# Shaping a nanobody against a DUF2442 protein

The starting design is a nanobody that sits on its target, a DUF2442 domain-containing protein from Pseudomonadota, mainly through CDR2.

Target sequence: MYPSVKHVVPAEDYTLSIDFDNGERGTLDMKPFLDFGVFQRLKDRAAFNRVRVVFDTVEWDTGIDLDPEFVYRKCRLLNTQQSDAPTHISESAKPA

Starting nanobody: EVQLVESGGGLVQAGGSLRLSCVASGITVEDAALAWYRQPPGNERDWVATILLGIRDHADSVKGRFTVSRDNAKNTLYLQMNSLEPEDTATYYCWDEQRNIWGQGTLVTVSS

Predicted structure:
């Protein structure tokens, strides 16, 4: 059973920042998939940005959607430990 | 060698449902960009639906009625067709976009 997508934010580099309902967060890189057929329409940045949570996953306004299992399995989870002190850690030090 | 074999076509009444299968060998369906196309009698081949991993899209004419899916354990691509209309009559083909390989097709006939 795979966690449901709770929140999604598209980025300029064709990645999605995803929050799951189990508290996990991650990044899904869409670039490897955008060279294939009908999915090339998402290379248009305006189209890529029109993504939203629908039920337990994400869907673009074009109607393209993602299988929830795929989202969770391919997401690079951001559970990597911070090596550092609890204060003065800049949130902007995380990867862009 | 890569092969795609469609099945599940047949004669069905308007309003009915049918599920087409495309069994793949020589590739892993989970990793492939696969599509359904259809060719109505005497017409050009039209795109129906595409799946790449967990990314799916459907033609406007079938949206809400047809759903592409896959079963990785059986290495099989599916097309679930509901609310069939006579205009859906066609030979349906499975296509591997990356390798440009087509199946032999399966005929769907929708009678009114």
């Amino acid at each position: 059973m795979y966690p449901s997508v709770k929140h999604v934010v598209p980025a300029e580099d064709y990645t999605l920042s995803i929050d799951f309902d189990n508290g996990e967060r991650g990044t899904l890189d869409m670039k490897p998939f955008l060279d294939f057929g009908v999915f090339q329409r998402l290379k248009d940045r305006a189209a890529f940005n029109r993504v939203r949570v629908v039920f337990d996953t994400v869907e673009w306004d074009t109607g393209i959607d993602l299988d929830p299992e795929f989202v969770y399995r391919k997401c690079r989870l951001l559970n990597t430990q911070q090596s550092d002190a609890p204060t003065h850690i800049s949130e902007s030090a995380k990867p862009a | 060698e890569v092969q795609l074999v469609e099945s599940g076509g047949g004669l069905v009444q308007a309003g009915g449902s049918l599920r087409l299968s495309c069994v793949a060998s020589g590739i892993t369906v989970e990793d492939a960009a696969l599509a359904w196309y259809r060719q109505p009698p005497g017409n050009e081949r039209d795109w129906v639906a595409t799946i790449l991993l967990g990314i799916r899209d459907h033609a406007d004419s079938v949206k809400g009625r047809f759903t592409v899916s896959r079963d990785n354990a059986k290495n099989t691509l599916y097309l679930q067709m509901n609310s069939l209309e006579p205009e859906d009559t066609a030979t349906y083909y499975c296509w591997d976009e990356q390798r440009n390989i087509w199946g032999q097709g399966t005929l769907v006939t929708v009678s009114s």

Residues are numbered sequentially along each chain, not by an antibody scheme. Binder L52, L53 and I55 lie against a hydrophobic patch that includes target F33, F39 and F70. Binder G54 and R56 form backbone hydrogen bonds with target D67 and D65, while binder R56 and D57 make salt bridges to target D65 and R41. CDR1 and CDR3 touch target F36, and framework W47 meets target V38.

All structures and effects here come from computational prediction, not measurement. Each mutant is compared with the parent sequence, meaning the best design so far.

## 1. What do L52Y and L53E do together?

In CDR2, L52 contacts target F33, F36 and F39, and L53 contacts target F33 and F70. The pair is computed to be favorable and enters the parent sequence. Both new side chains keep those partners, E53 adds a salt bridge to target K74, and binder R56 settles against target D65. Aromatic packing and charge pairing may both help, but this mutant cannot separate them.

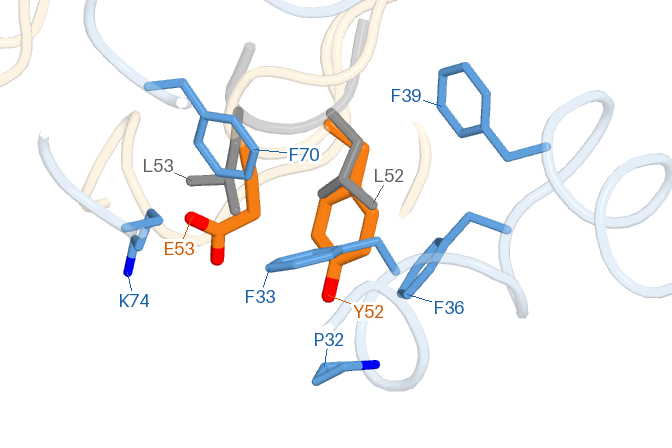
L52Y and L53E near target F33, F36, F39, F70 and K74, with old side chains gray, new ones orange and target residues blue. Each close-up shows one of several predicted models, with close polar atoms joined by dashes; the text follows the consensus of the predictions, so the two can differ.

## 2. How does D57Y fare?

Binder D57, also in CDR2, rests on target V38 and I64 and pairs with R41. Predicted binding is stronger, so the substitution is kept. Tyrosine hydrogen-bonds to target R41 and extends the packing to G63, probably a useful mix of polarity and surface. Elsewhere, binder K63 gains a salt bridge to target E59, while binder E53 loses its bridge to target K74.

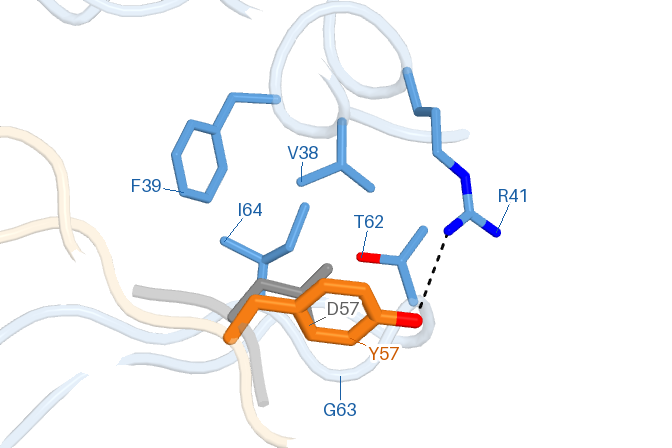
D57Y beside target V38, R41, G63 and I64.

## 3. What happens with R56T?

Binder R56 in CDR2 holds target D65 through a backbone hydrogen bond and a salt bridge, and lies against D65 and D67. The predicted effect is strongly negative. The mutant has no reliable placement on the target, plausibly because short, neutral threonine cannot replace the charge pair.

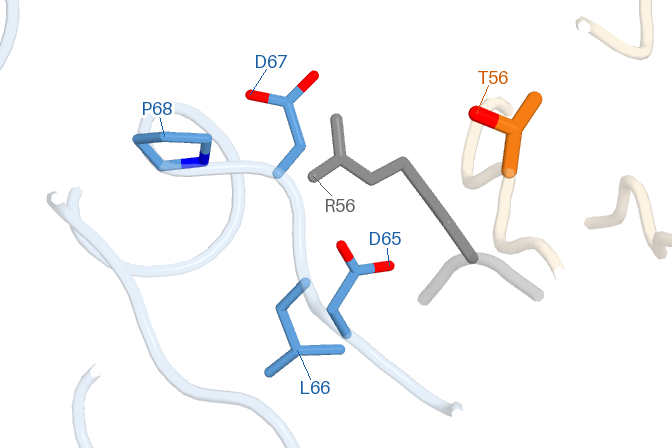
R56T near target D65 and D67.

## 4. What about R56W?

This substitution puts a large ring in place of the arginine that pairs with target D65. The mutant is far inferior by the score, and its binding geometry is uncertain. Bulk alone seems a poor substitute for positive charge beside two aspartates.

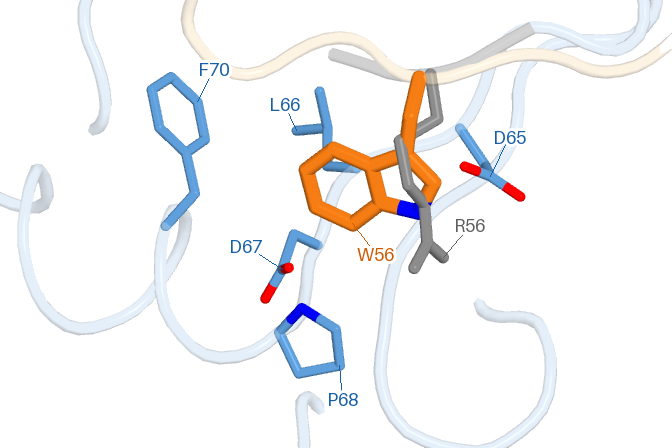
R56W, overlaid on the parent's pose, near target D65 and D67.

## 5. How does Y57W compare?

Binder Y57 covers target V38, G63 and I64 and hydrogen-bonds to R41. Predicted binding is much weaker, and no dependable complex emerges. Tryptophan is wider and lacks the hydroxyl, so it may fit poorly and lose the polar link to target R41.

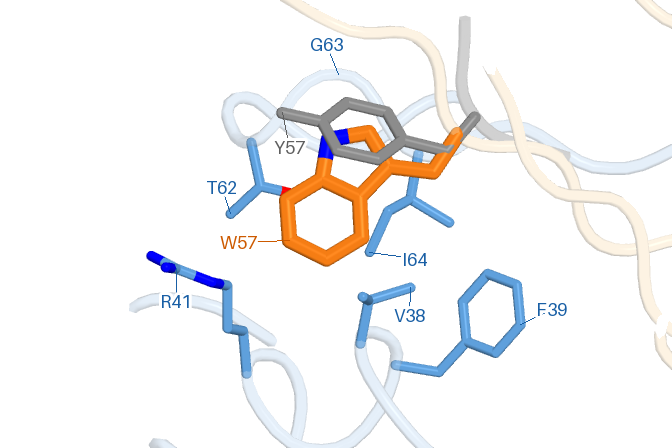
Y57W beside target V38, R41, G63 and I64.

## 6. What does R56F do?

Phenylalanine replaces the arginine lying across target D65 and D67. This is computed to be highly unfavorable, and the nanobody's position is unresolved. A nonpolar ring presumably offers these acidic side chains little.

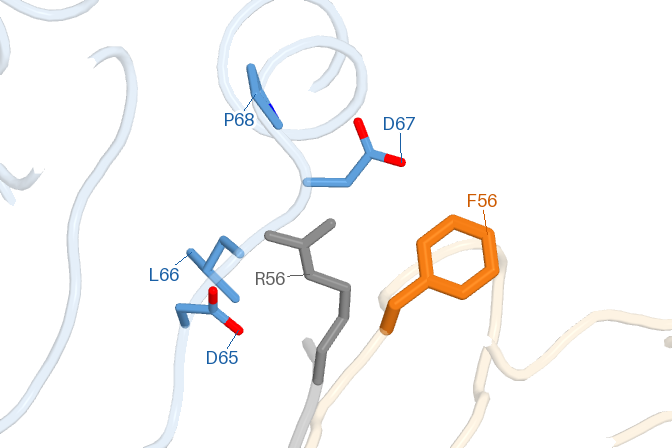
R56F near target D65 and D67.

## 7. What follows from I55Y?

Binder I55 in CDR2 sits in a pocket formed by target M30, F33, F39, L66 and F70. The predicted effect is sharply negative. There is no trustworthy pose to inspect, but tyrosine may be too large and polar for the pocket.

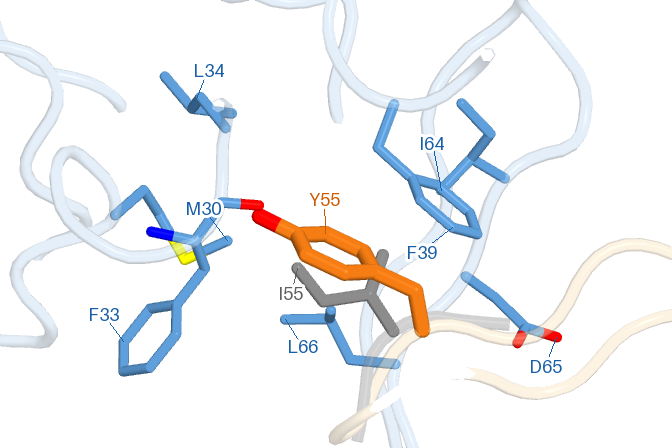
I55Y among target M30, F33, F39 and L66.

## 8. What if A33G accompanies I55Y?

Binder A33 in CDR1 touches target F36, and binder I55 fills the hydrophobic pocket. The mutant is inferior by the score. Glycine only grazes target F36. Y55 hydrogen-bonds to the backbone of target M30 and reaches L34, L42, W60 and I64, but leaves F70; binder Y57 also meets target F39. The deeper reach may strain the fit. The setback is smaller than with I55Y alone, which the contacts do not explain.

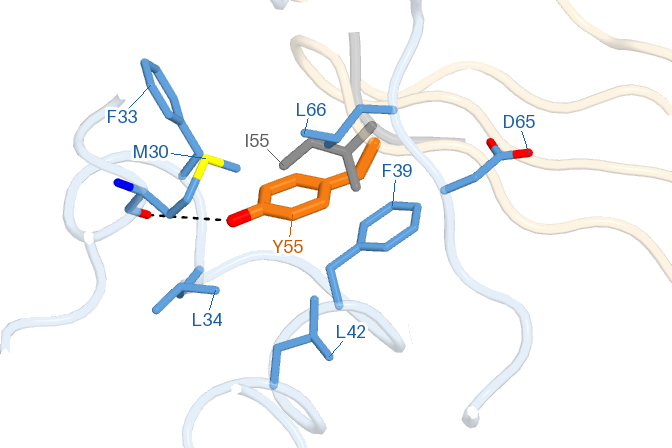
I55Y in the double mutant, among target M30, F33, L34, F39 and L42.

## 9. How do T50L and R56D fare together?

Binder T50 in CDR2 touches target F39, while binder R56 pairs with target D65. Predicted binding is far weaker, with no credible docking arrangement. Aspartate would probably be repelled by target D65 and D67, though the two substitutions' shares of the loss are unknown.

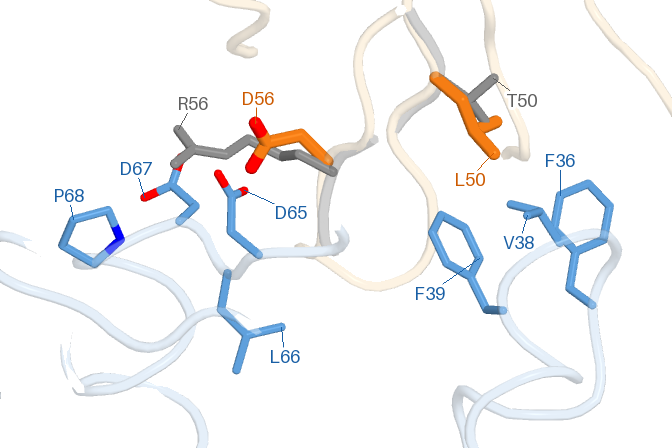
T50L and R56D, overlaid on the parent's pose, near target F39, D65 and D67.

## 10. What happens with R56E?

Glutamate replaces the arginine that forms the salt bridge to target D65. The predicted effect is strongly negative, and the pose is again uncertain. Charge reversal likely turns an attraction into repulsion.

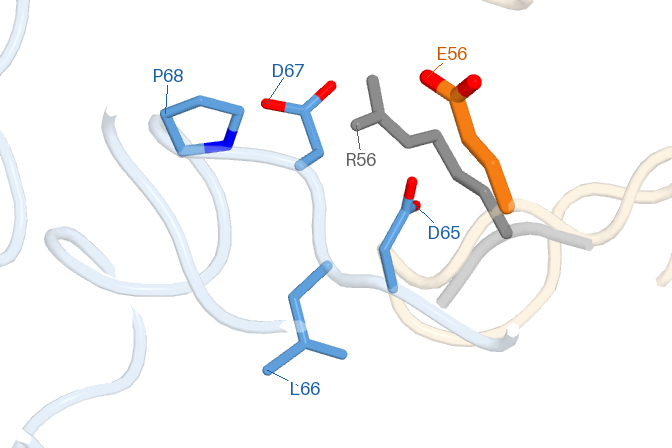
R56E, overlaid on the parent's pose, near target D65 and D67.

## 11. How does Y52R compare?

Binder Y52 lies against target F33, F36 and F39. The substitution is computed to be about neutral, and the parent sequence keeps tyrosine. Arginine retains target F36 and F39 but loses F33. Its long chain and flat, charged tip may serve about as well against aromatic rings.

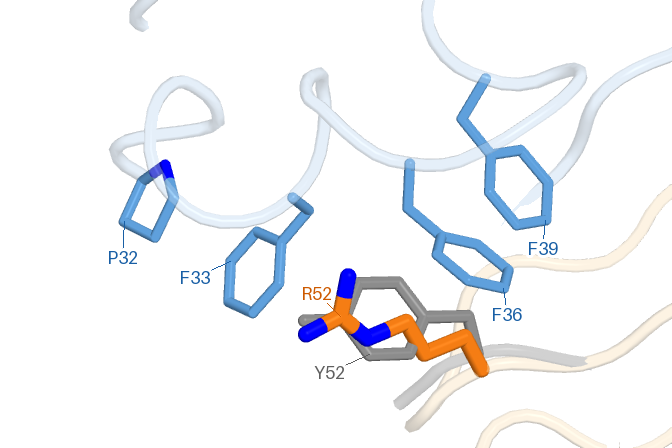
Y52R beside target F33, F36 and F39.

## 12. What does E53L do?

This restores the starting leucine where E53 contacts target F33 and F70. Predicted binding is weaker. Leucine makes only glancing contact with both rings, and binder Y57 loses its hydrogen bond to target R41. Glutamate may suit this spot because target K74 is nearby, although the parent shows no salt bridge there.

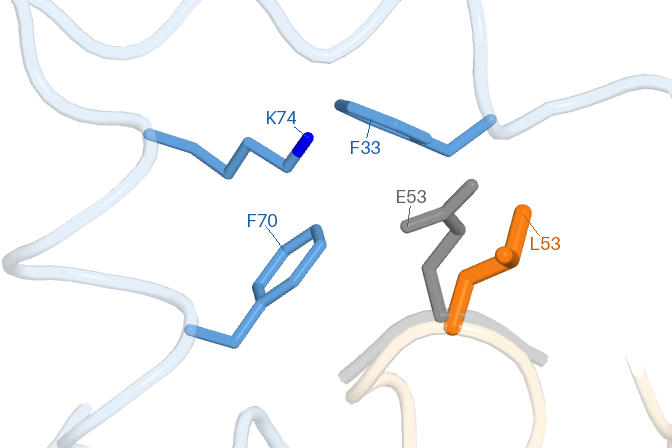
E53L near target F33, F70 and K74.

## 13. What follows from I55L?

Leucine replaces its isomer in the pocket lined by target M30, F33, F39, L66 and F70. The mutant is far superior by the score and becomes the parent sequence. The pocket partners are unchanged, and binder Y57 gains contact with target F39. Contacts alone hardly explain so large a gain; moving the branch away from the backbone may give a better fit.

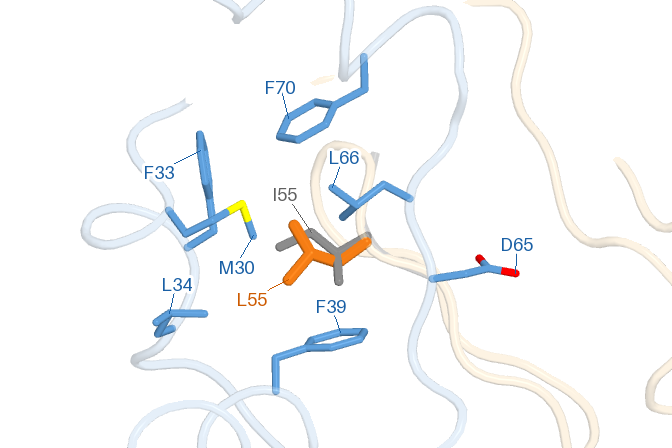
I55L among target M30, F33, F39, L66 and F70.

## 14. What about L55F?

Binder L55 now occupies that pocket, from target M30 to F70. The substitution is computed to be very unfavorable. Like tyrosine, phenylalanine reaches target L34, L42, W60 and I64 and loses F70. Binder Y52 slips off target F33, while binder E30 gains a salt bridge to target R73. Since this ring has no hydroxyl, bulk is the likelier problem for both aromatics.

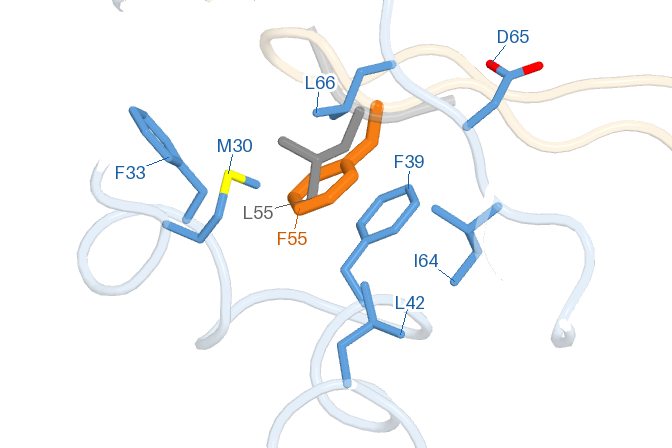
L55F among target M30, F33, F39, L42, I64 and L66.

## 15. How does R56K fare?

Lysine carries the same charge as the arginine that lies against target D65 and pairs with it. Predicted binding is much weaker. The backbone hydrogen bond survives, but the salt bridge and packing disappear, and a new contact between binder W47 and target V38 does not compensate. The site appears to need arginine's reach and broad guanidinium group as well as its charge.

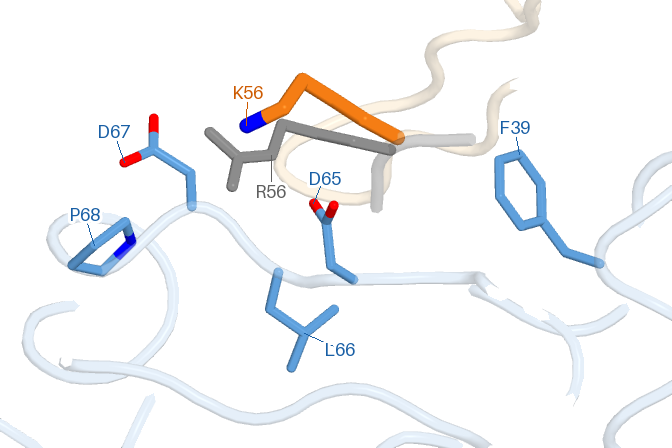
R56K near target D65 and D67.

## 16. What happens with A33L?

Binder A33 in CDR1 touches only target F36. The predicted effect is positive, and the substitution is kept. Leucine reaches both F36 and F39 on the target, probably filling space that alanine leaves open. Binder T50 gains contact with target V38, while binder Q98 loses target F36.

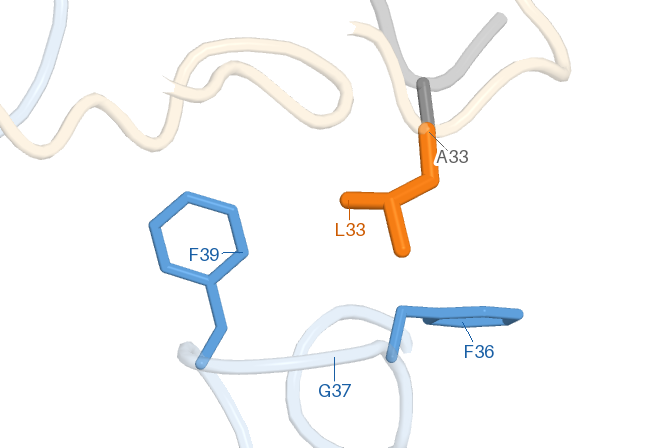
A33L beside target F36 and F39.

## What this target wants

The best design carries A33L, L52Y, L53E, I55L and D57Y. It is far superior to the start by the score, and its interface is predicted with confidence.

Final nanobody: EVQLVESGGGLVQAGGSLRLSCVASGITVEDALLAWYRQPPGNERDWVATIYEGLRYHADSVKGRFTVSRDNAKNTLYLQMNSLEPEDTATYYCWDEQRNIWGQGTLVTVSS

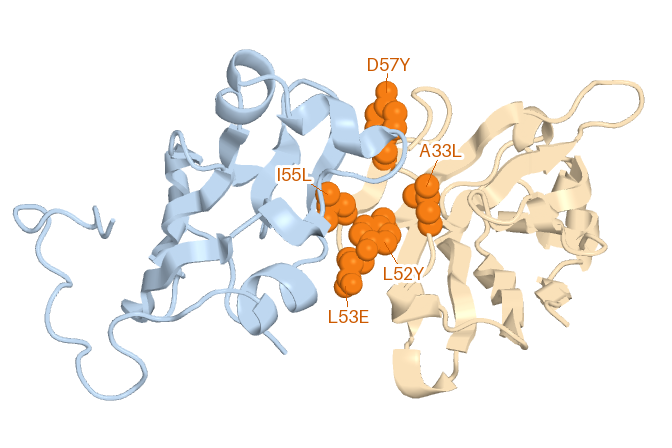
The final complex, with the target pale blue, the binder pale orange and side chains that differ from the start as orange spheres.

The predictions favor an interface carried by CDR2, with backbone hydrogen bonds from binder G54 and R56 to target D67 and D65. They favor leucine at binder position 55 for the hydrophobic pocket, arginine at 56 for target D65, and tyrosine at 57 to cover target V38, F39 and I64 while bonding to R41. Around this core, they prefer leucine at binder position 33 against target F36 and F39, and glutamate over leucine at 53. Binder position 52 accepts tyrosine or arginine about equally.

They argue against aromatic rings at binder position 55, tryptophan at 57, and every replacement tried for R56, even lysine. In these models, a side chain that matches the shape and charge of its site does better than one that merely touches more of the target.